Acylphosphatase, here a bacterial form of the enzyme, posed a problem of mixed chemistry. At the site in question, a helix displayed the hydrophobic F24 and L27 among the positively charged R23, R28 and R31. Before the helix ran a loop, G19 to G21, that offered mostly backbone, and nearby lay the end of the chain with I93 and F95. A binder had to cover oily surface while accommodating charged and polar groups right beside it.

The target sequence was: MQDGPRTSLQARIQGRVQGVGFRFFVLREARGLGLTGTVANRPDGSVEVKAAGGREALEELLGRLRRGPTLSRVDHVEVQWDIPLPDMSEFTIEF

The starting binder, a nanobody of 118 residues, was: QVQLVESGGGLVQAGGSLRLSCAASGSTFSFFATGWYRQAPGKQRDFLAVILVDGITSYADSVKGRFTISRDNAKNTAYLQMNSLKVEDTAVYYCAAGDEDGDELDYWGQGTQVTVSS

Residues are numbered sequentially along each chain, without an antibody numbering scheme. All structures and outcomes here came from computational prediction, and none from experiment.

In the starting model, the binder's CDR2 loop lay against the helix, its acidic CDR3 met the target's R23, R28 and glycine-rich loop, and its framework covered the target's F95. This design was the first running best.

## Variant 1: T57->A

T57, in CDR2, hydrogen-bonded to the target's R31 through its backbone. Alanine here was predicted to improve binding, and became part of the running best. The backbone bond persisted, and the binder's L52 gained contact with the target's R28. The threonine side chain was apparently dispensable, and trimming it may have let the loop settle against the helix.

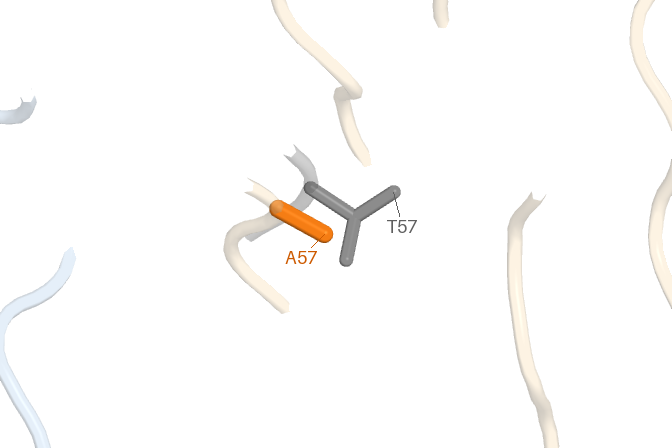
T57->A, with no target residue near enough to draw; close-ups show the old side chain in gray, the new one in orange and target residues in blue. Only one of the repeated predictions is pictured each time, with dashes for its possible hydrogen bonds; only those that persist from model to model count as bonds in the text.

## Variant 2: D103->E

In CDR3, D103 touched the target's G19 and held R23 by both a salt bridge and a backbone hydrogen bond. The glutamate variant was predicted to bind more weakly and was set aside. E103 kept the salt bridge and hydrogen-bonded to the target's backbone from F22 to F24, but the binder's E104 lost its bridge to R23, and CDR2 lost contacts with R28 and R31. The extra methylene may have been accommodated at its neighbours' expense.

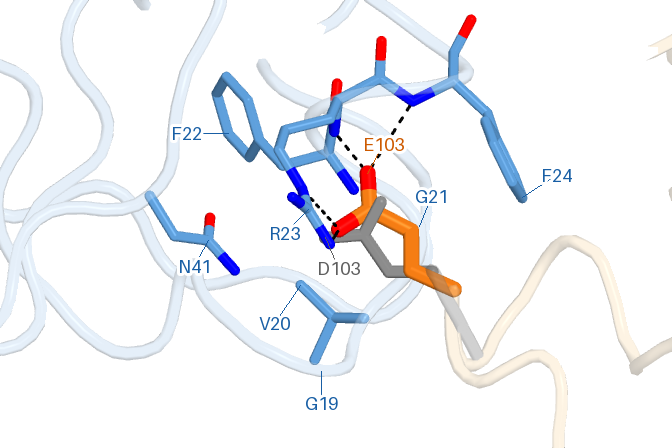
D103->E beside the target's G19 to F24 and N41.

## Variant 3: L52->F

L52, in CDR2, nestled against the target's F24, L27 and R28. Phenylalanine was predicted to impair binding severely, so leucine stayed. No reliable binding geometry emerged, leaving no new contacts to inspect. A rigid ring was plausibly too bulky for the space against the helix.

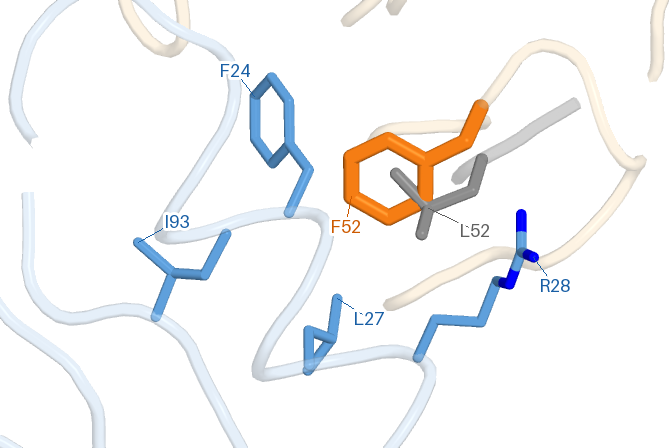
L52->F with the target's F24, L27, R28 and I93.

## Variant 4: D103->N

This mutation neutralised the aspartate that paired with the target's R23, while nearly preserving its shape. The prediction was for weaker binding, and aspartate was retained. N103 found no stable partner and the binder shifted, its A33 leaving the target's F24 and its F47 and V50 leaving F95, although some new contacts formed near the chain end. Together with the glutamate result, this suggested that the position needed both negative charge and short reach.

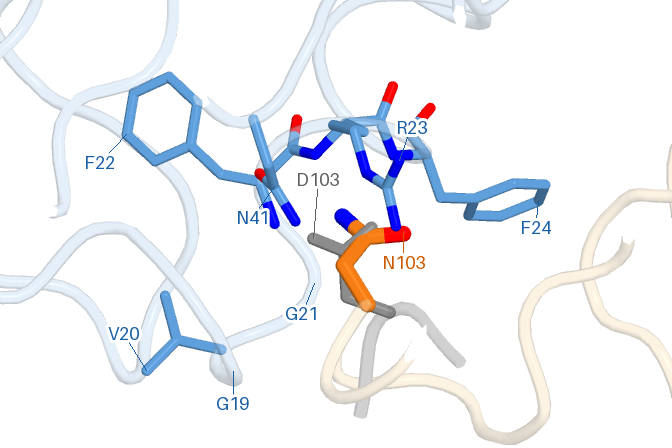
D103->N near the target's G19 to F24 and N41.

## Variant 5: A57->L

A57 engaged the target's R31 only through its backbone. With leucine in its place, the nanobody was predicted to bind more weakly, and the running best stood. The hydrogen bond survived, but the larger side chain found no partner of its own, and the binder's L52 lost the contact with R28 that had appeared with alanine. Since alanine outperformed both threonine and leucine, small size seemed to be what mattered.

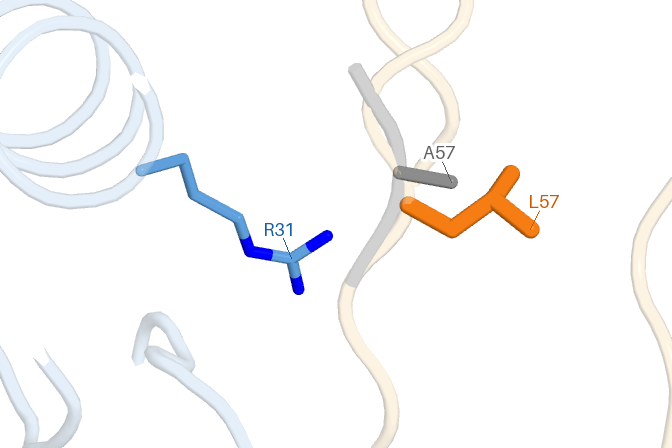
A57->L next to the target's R31.

## Variant 6: G102->T

G102, in CDR3, only grazed the target's G19, V20 and G21. Threonine was predicted to improve binding greatly and was carried forward. It hardly touched the target itself, but the adjacent D103 gained a hydrogen bond to the backbone of the target's F22, and both D103 and the binder's V50 now lay against F24. The effect was probably indirect: replacing flexible glycine with a beta-branched residue can restrict a loop, here perhaps to a shape that presented the aspartate well.

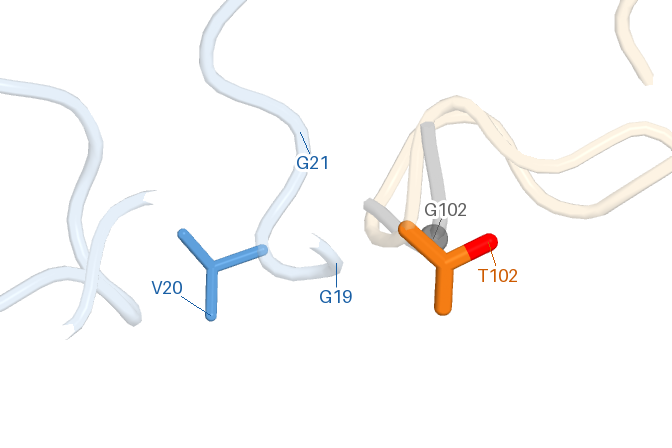
G102->T opposite the target's G19, V20 and G21.

## Variant 7: I56->L

I56, in CDR2, rested on the target's L27 and R28. Its isomer leucine left predicted binding about the same and was not adopted at this point. L56 also reached the target's R31, while the binder's E104 lost its salt bridge to R23. Either aliphatic shape seemed able to cover this patch, where arginine stems can serve as hydrophobic surface.

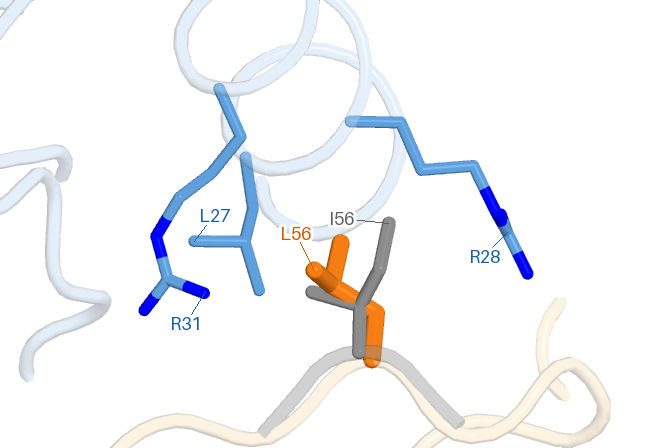
I56->L against the target's L27, R28 and R31.

## Variant 8: E100->D

E100, in CDR3, leaned on the target's F24 and formed a salt bridge with R28. Shortening it made little difference to predicted binding, so the running best was unchanged. D100 gave up the F24 contact but kept the bridge. A flexible arginine could presumably meet a carboxylate at either length.

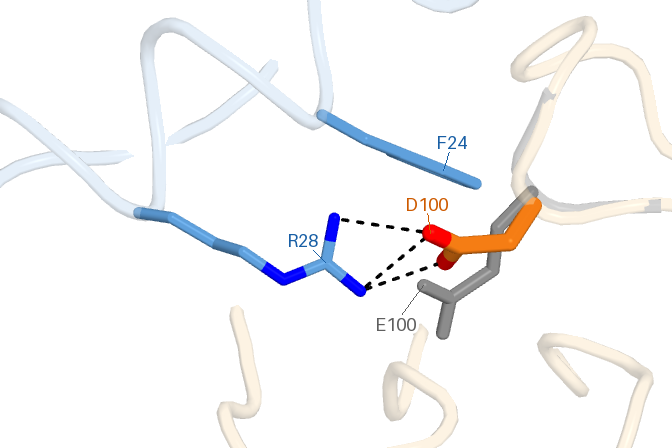
E100->D with the target's F24 and R28.

## Variant 9: I56->L + E100->D + E104->I

The two preceding mutations were combined with replacement of E104 in CDR3. In the running best, I56 touched the target's L27 and R28, E100 met F24 and R28, and E104 was salt-bridged to R23. The combination was predicted to bind more tightly, and all three mutations were kept.

L56 extended to the target's R31, D100 held both F24 and R28, and I104 traded the salt bridge for contact with G19. The binder's T102 also gained a backbone-to-backbone hydrogen bond with the target's G21. Because the other two mutations had been neutral singly, E104->I was a tempting explanation, but it was never tested alone and the three may have cooperated.

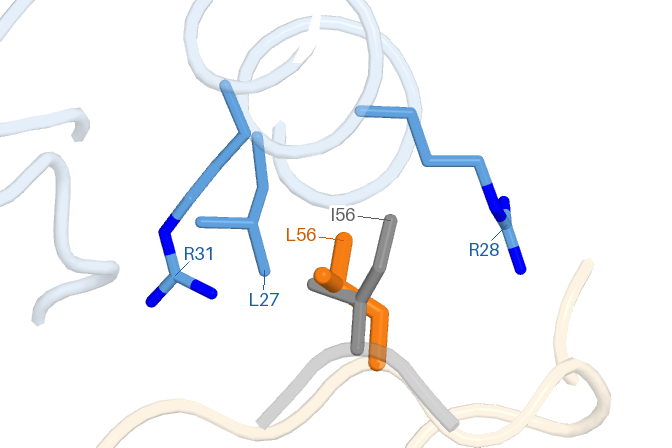
I56->L, one of this variant's mutations, with the target's L27, R28 and R31.

## Variant 10: T102->N

T102 now bonded through its backbone to the target's G21. Asparagine was predicted to impair binding and was rejected. N102 touched the target's G19, but the hydrogen bond was gone. Like glycine, asparagine lacks a beta branch and tolerates varied backbone conformations, which fitted the idea that threonine helped by shaping the loop.

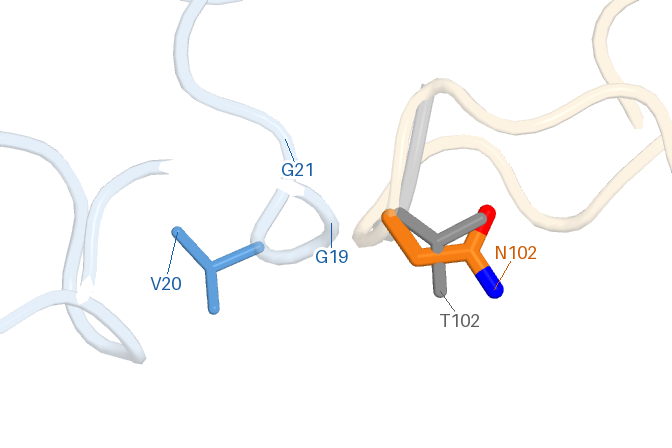
T102->N facing the target's G19, V20 and G21.

## Variant 11: S58->R + Y59->D + T102->V

In CDR2, S58 hydrogen-bonded to the backbone of the target's I93 and Y59 just brushed T92, while T102 in CDR3 bonded to G21. This variant was predicted to bind far more weakly, and none of its mutations was kept. The complex could not be modelled with confidence. Arginine may have been too large for the serine's place, and was positive like the target's nearby R31, but the loss could not be assigned to any one mutation.

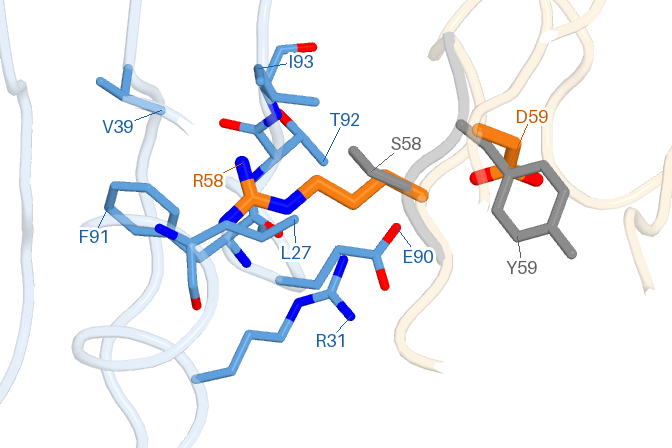
S58->R + Y59->D laid onto the earlier design's pose, with target residues including R31, T92 and I93.

## Variant 12: L56->M

L56 spanned the target's L27, R28 and R31. Predicted binding was essentially unchanged with methionine, and leucine remained. M56 touched the same residues, as might be expected of a flexible hydrophobic chain of similar volume.

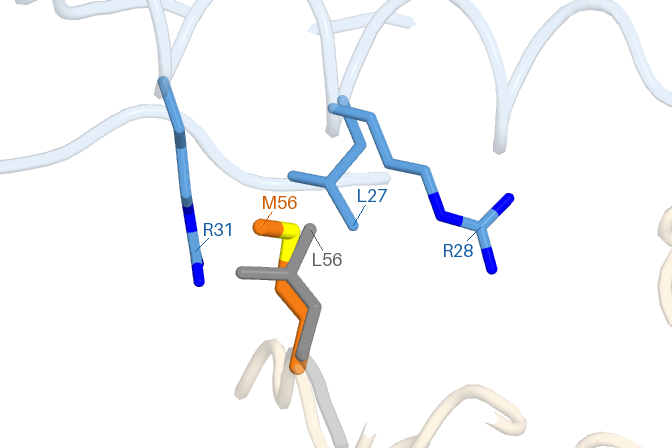
L56->M alongside the target's L27, R28 and R31.

## Variant 13: L52->V

Here the leucine that contacted the target's F24, L27 and R28 was shortened by one carbon. The variant was predicted to bind more weakly and was dropped. V52 reached only F24, and the binder's L56 lost touch with R31. Valine was probably too short to fill a space for which phenylalanine had seemed too large.

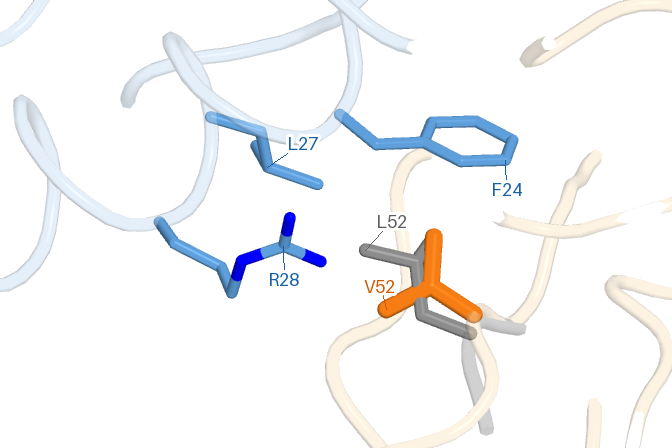
L52->V with the target's F24, L27 and R28.

## Variant 14: L52->Y

The same leucine, lying on the target's F24, L27 and R28, was exchanged for tyrosine. A steep fall in binding was predicted, and the running best stood. As with phenylalanine, the model gave no dependable placement. The similar behaviour of the two aromatics pointed to the ring, more than the hydroxyl, as the likely obstacle.

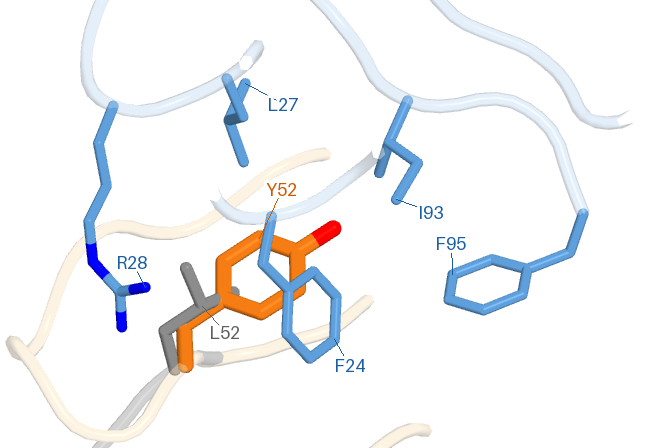
L52->Y laid onto the earlier design's pose, with the target's F24, L27, R28, I93 and F95.

## Variant 15: L56->S

A small polar residue replaced the leucine covering the target's L27, R28 and R31. This was predicted to impair binding sharply and was not retained. S56 left L27 and only skimmed the arginines, and the binder's D54 lost a salt bridge to R28 that it made in the running best. Serine presumably lacked the hydrophobic bulk that isoleucine, leucine and methionine all supplied.

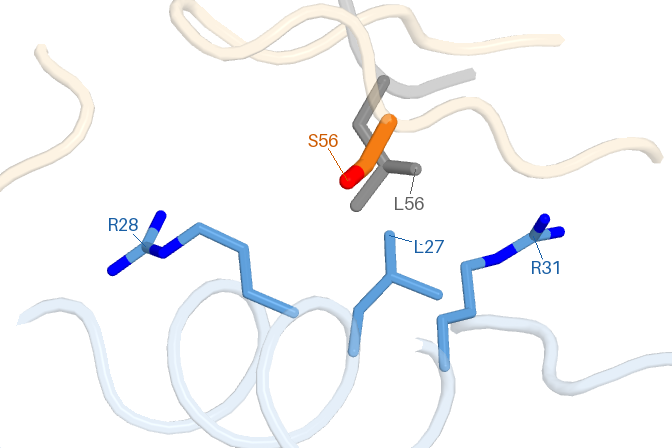
L56->S near the target's L27, R28 and R31.

## Variant 16: L56->F

Phenylalanine was next placed on the patch that L56 occupied, formed by the target's L27, R28 and R31. The nanobody was predicted to bind much more weakly, so leucine again stayed. F56 touched all of these residues, yet the binder's L52 lost L27 and its S58 lost the hydrogen bond to the target's I93. The ring may have displaced the rest of CDR2, a cost that new contacts elsewhere did not appear to offset.

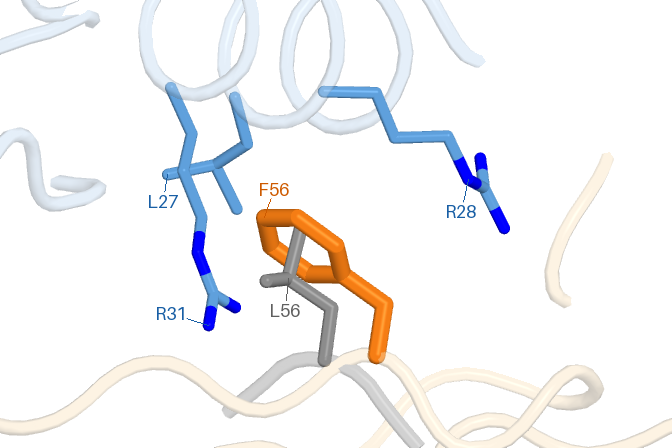
L56->F against the target's L27, R28 and R31.

## Variant 17: D54->Y + Y59->W + D103->S

D54, in CDR2, formed a salt bridge with the target's R28, and Y59 lay at the fringe near T92. D103 paired with R23 and hydrogen-bonded to the backbone of F22 and R23. Together the mutations were predicted to impair binding heavily, and they were discarded. No trustworthy complex was obtained. Removing two carboxylates that faced arginines was a plausible cause, consistent with D103->N, though the added aromatic bulk could also have contributed.

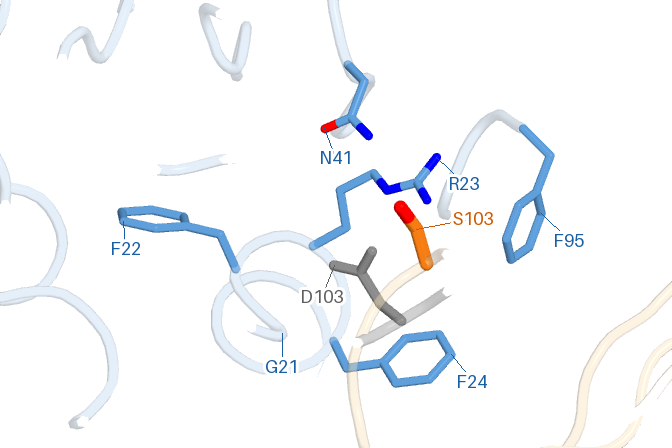
D103->S laid onto the earlier design's pose, with the target's G21 to F24, N41 and F95.

## The resulting design

The best design overall was variant 9, carrying T57->A + I56->L + E100->D + G102->T + E104->I. It was predicted to bind far more tightly than the starting nanobody, with a confidently modelled interface.

Its sequence was: QVQLVESGGGLVQAGGSLRLSCAASGSTFSFFATGWYRQAPGKQRDFLAVILVDGLASYADSVKGRFTISRDNAKNTAYLQMNSLKVEDTAVYYCAAGDDDTDILDYWGQGTQVTVSS

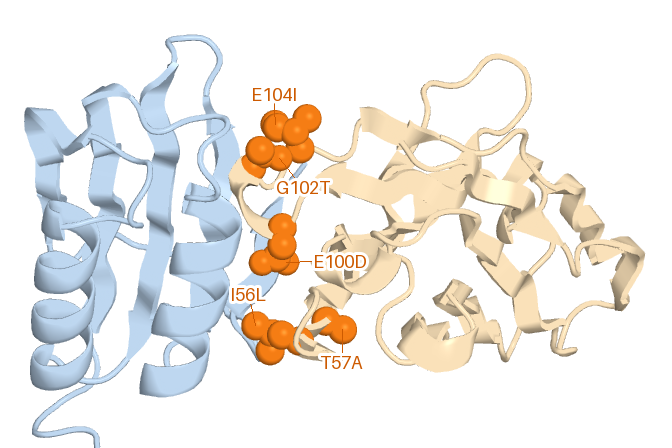
The whole final complex, with the target in pale blue, the binder in pale orange and side chains that differ from the start as orange spheres.

## What the predictions favoured

Against the target's helix, the predictions favoured medium-sized aliphatic side chains. Binder position 52, touching F24, L27 and R28, preferred leucine to valine or either aromatic tried. Position 56 accepted isoleucine, leucine or methionine, but neither serine nor phenylalanine. Position 57, which bonded through its backbone, did best as alanine.

At the start of the helix, they favoured aspartate at binder position 103, whose short, charged side chain met both the target's R23 and the exposed backbone. Threonine at 102 seemed to support that arrangement better than glycine or asparagine. Either acid served at 100, opposite the target's R28, while the acid at 104 was dispensable in the combination that introduced isoleucine.

The modelled interface also included the binder's D54 on R28, S58 on the backbone of I93, K64 on E90, and F47, V50 and L105 on F95, although none of these was tested singly. The changes to avoid, on these predictions, were aromatic rings or undersized side chains at 52 and 56, added bulk at 57, and lengthening or neutralising D103.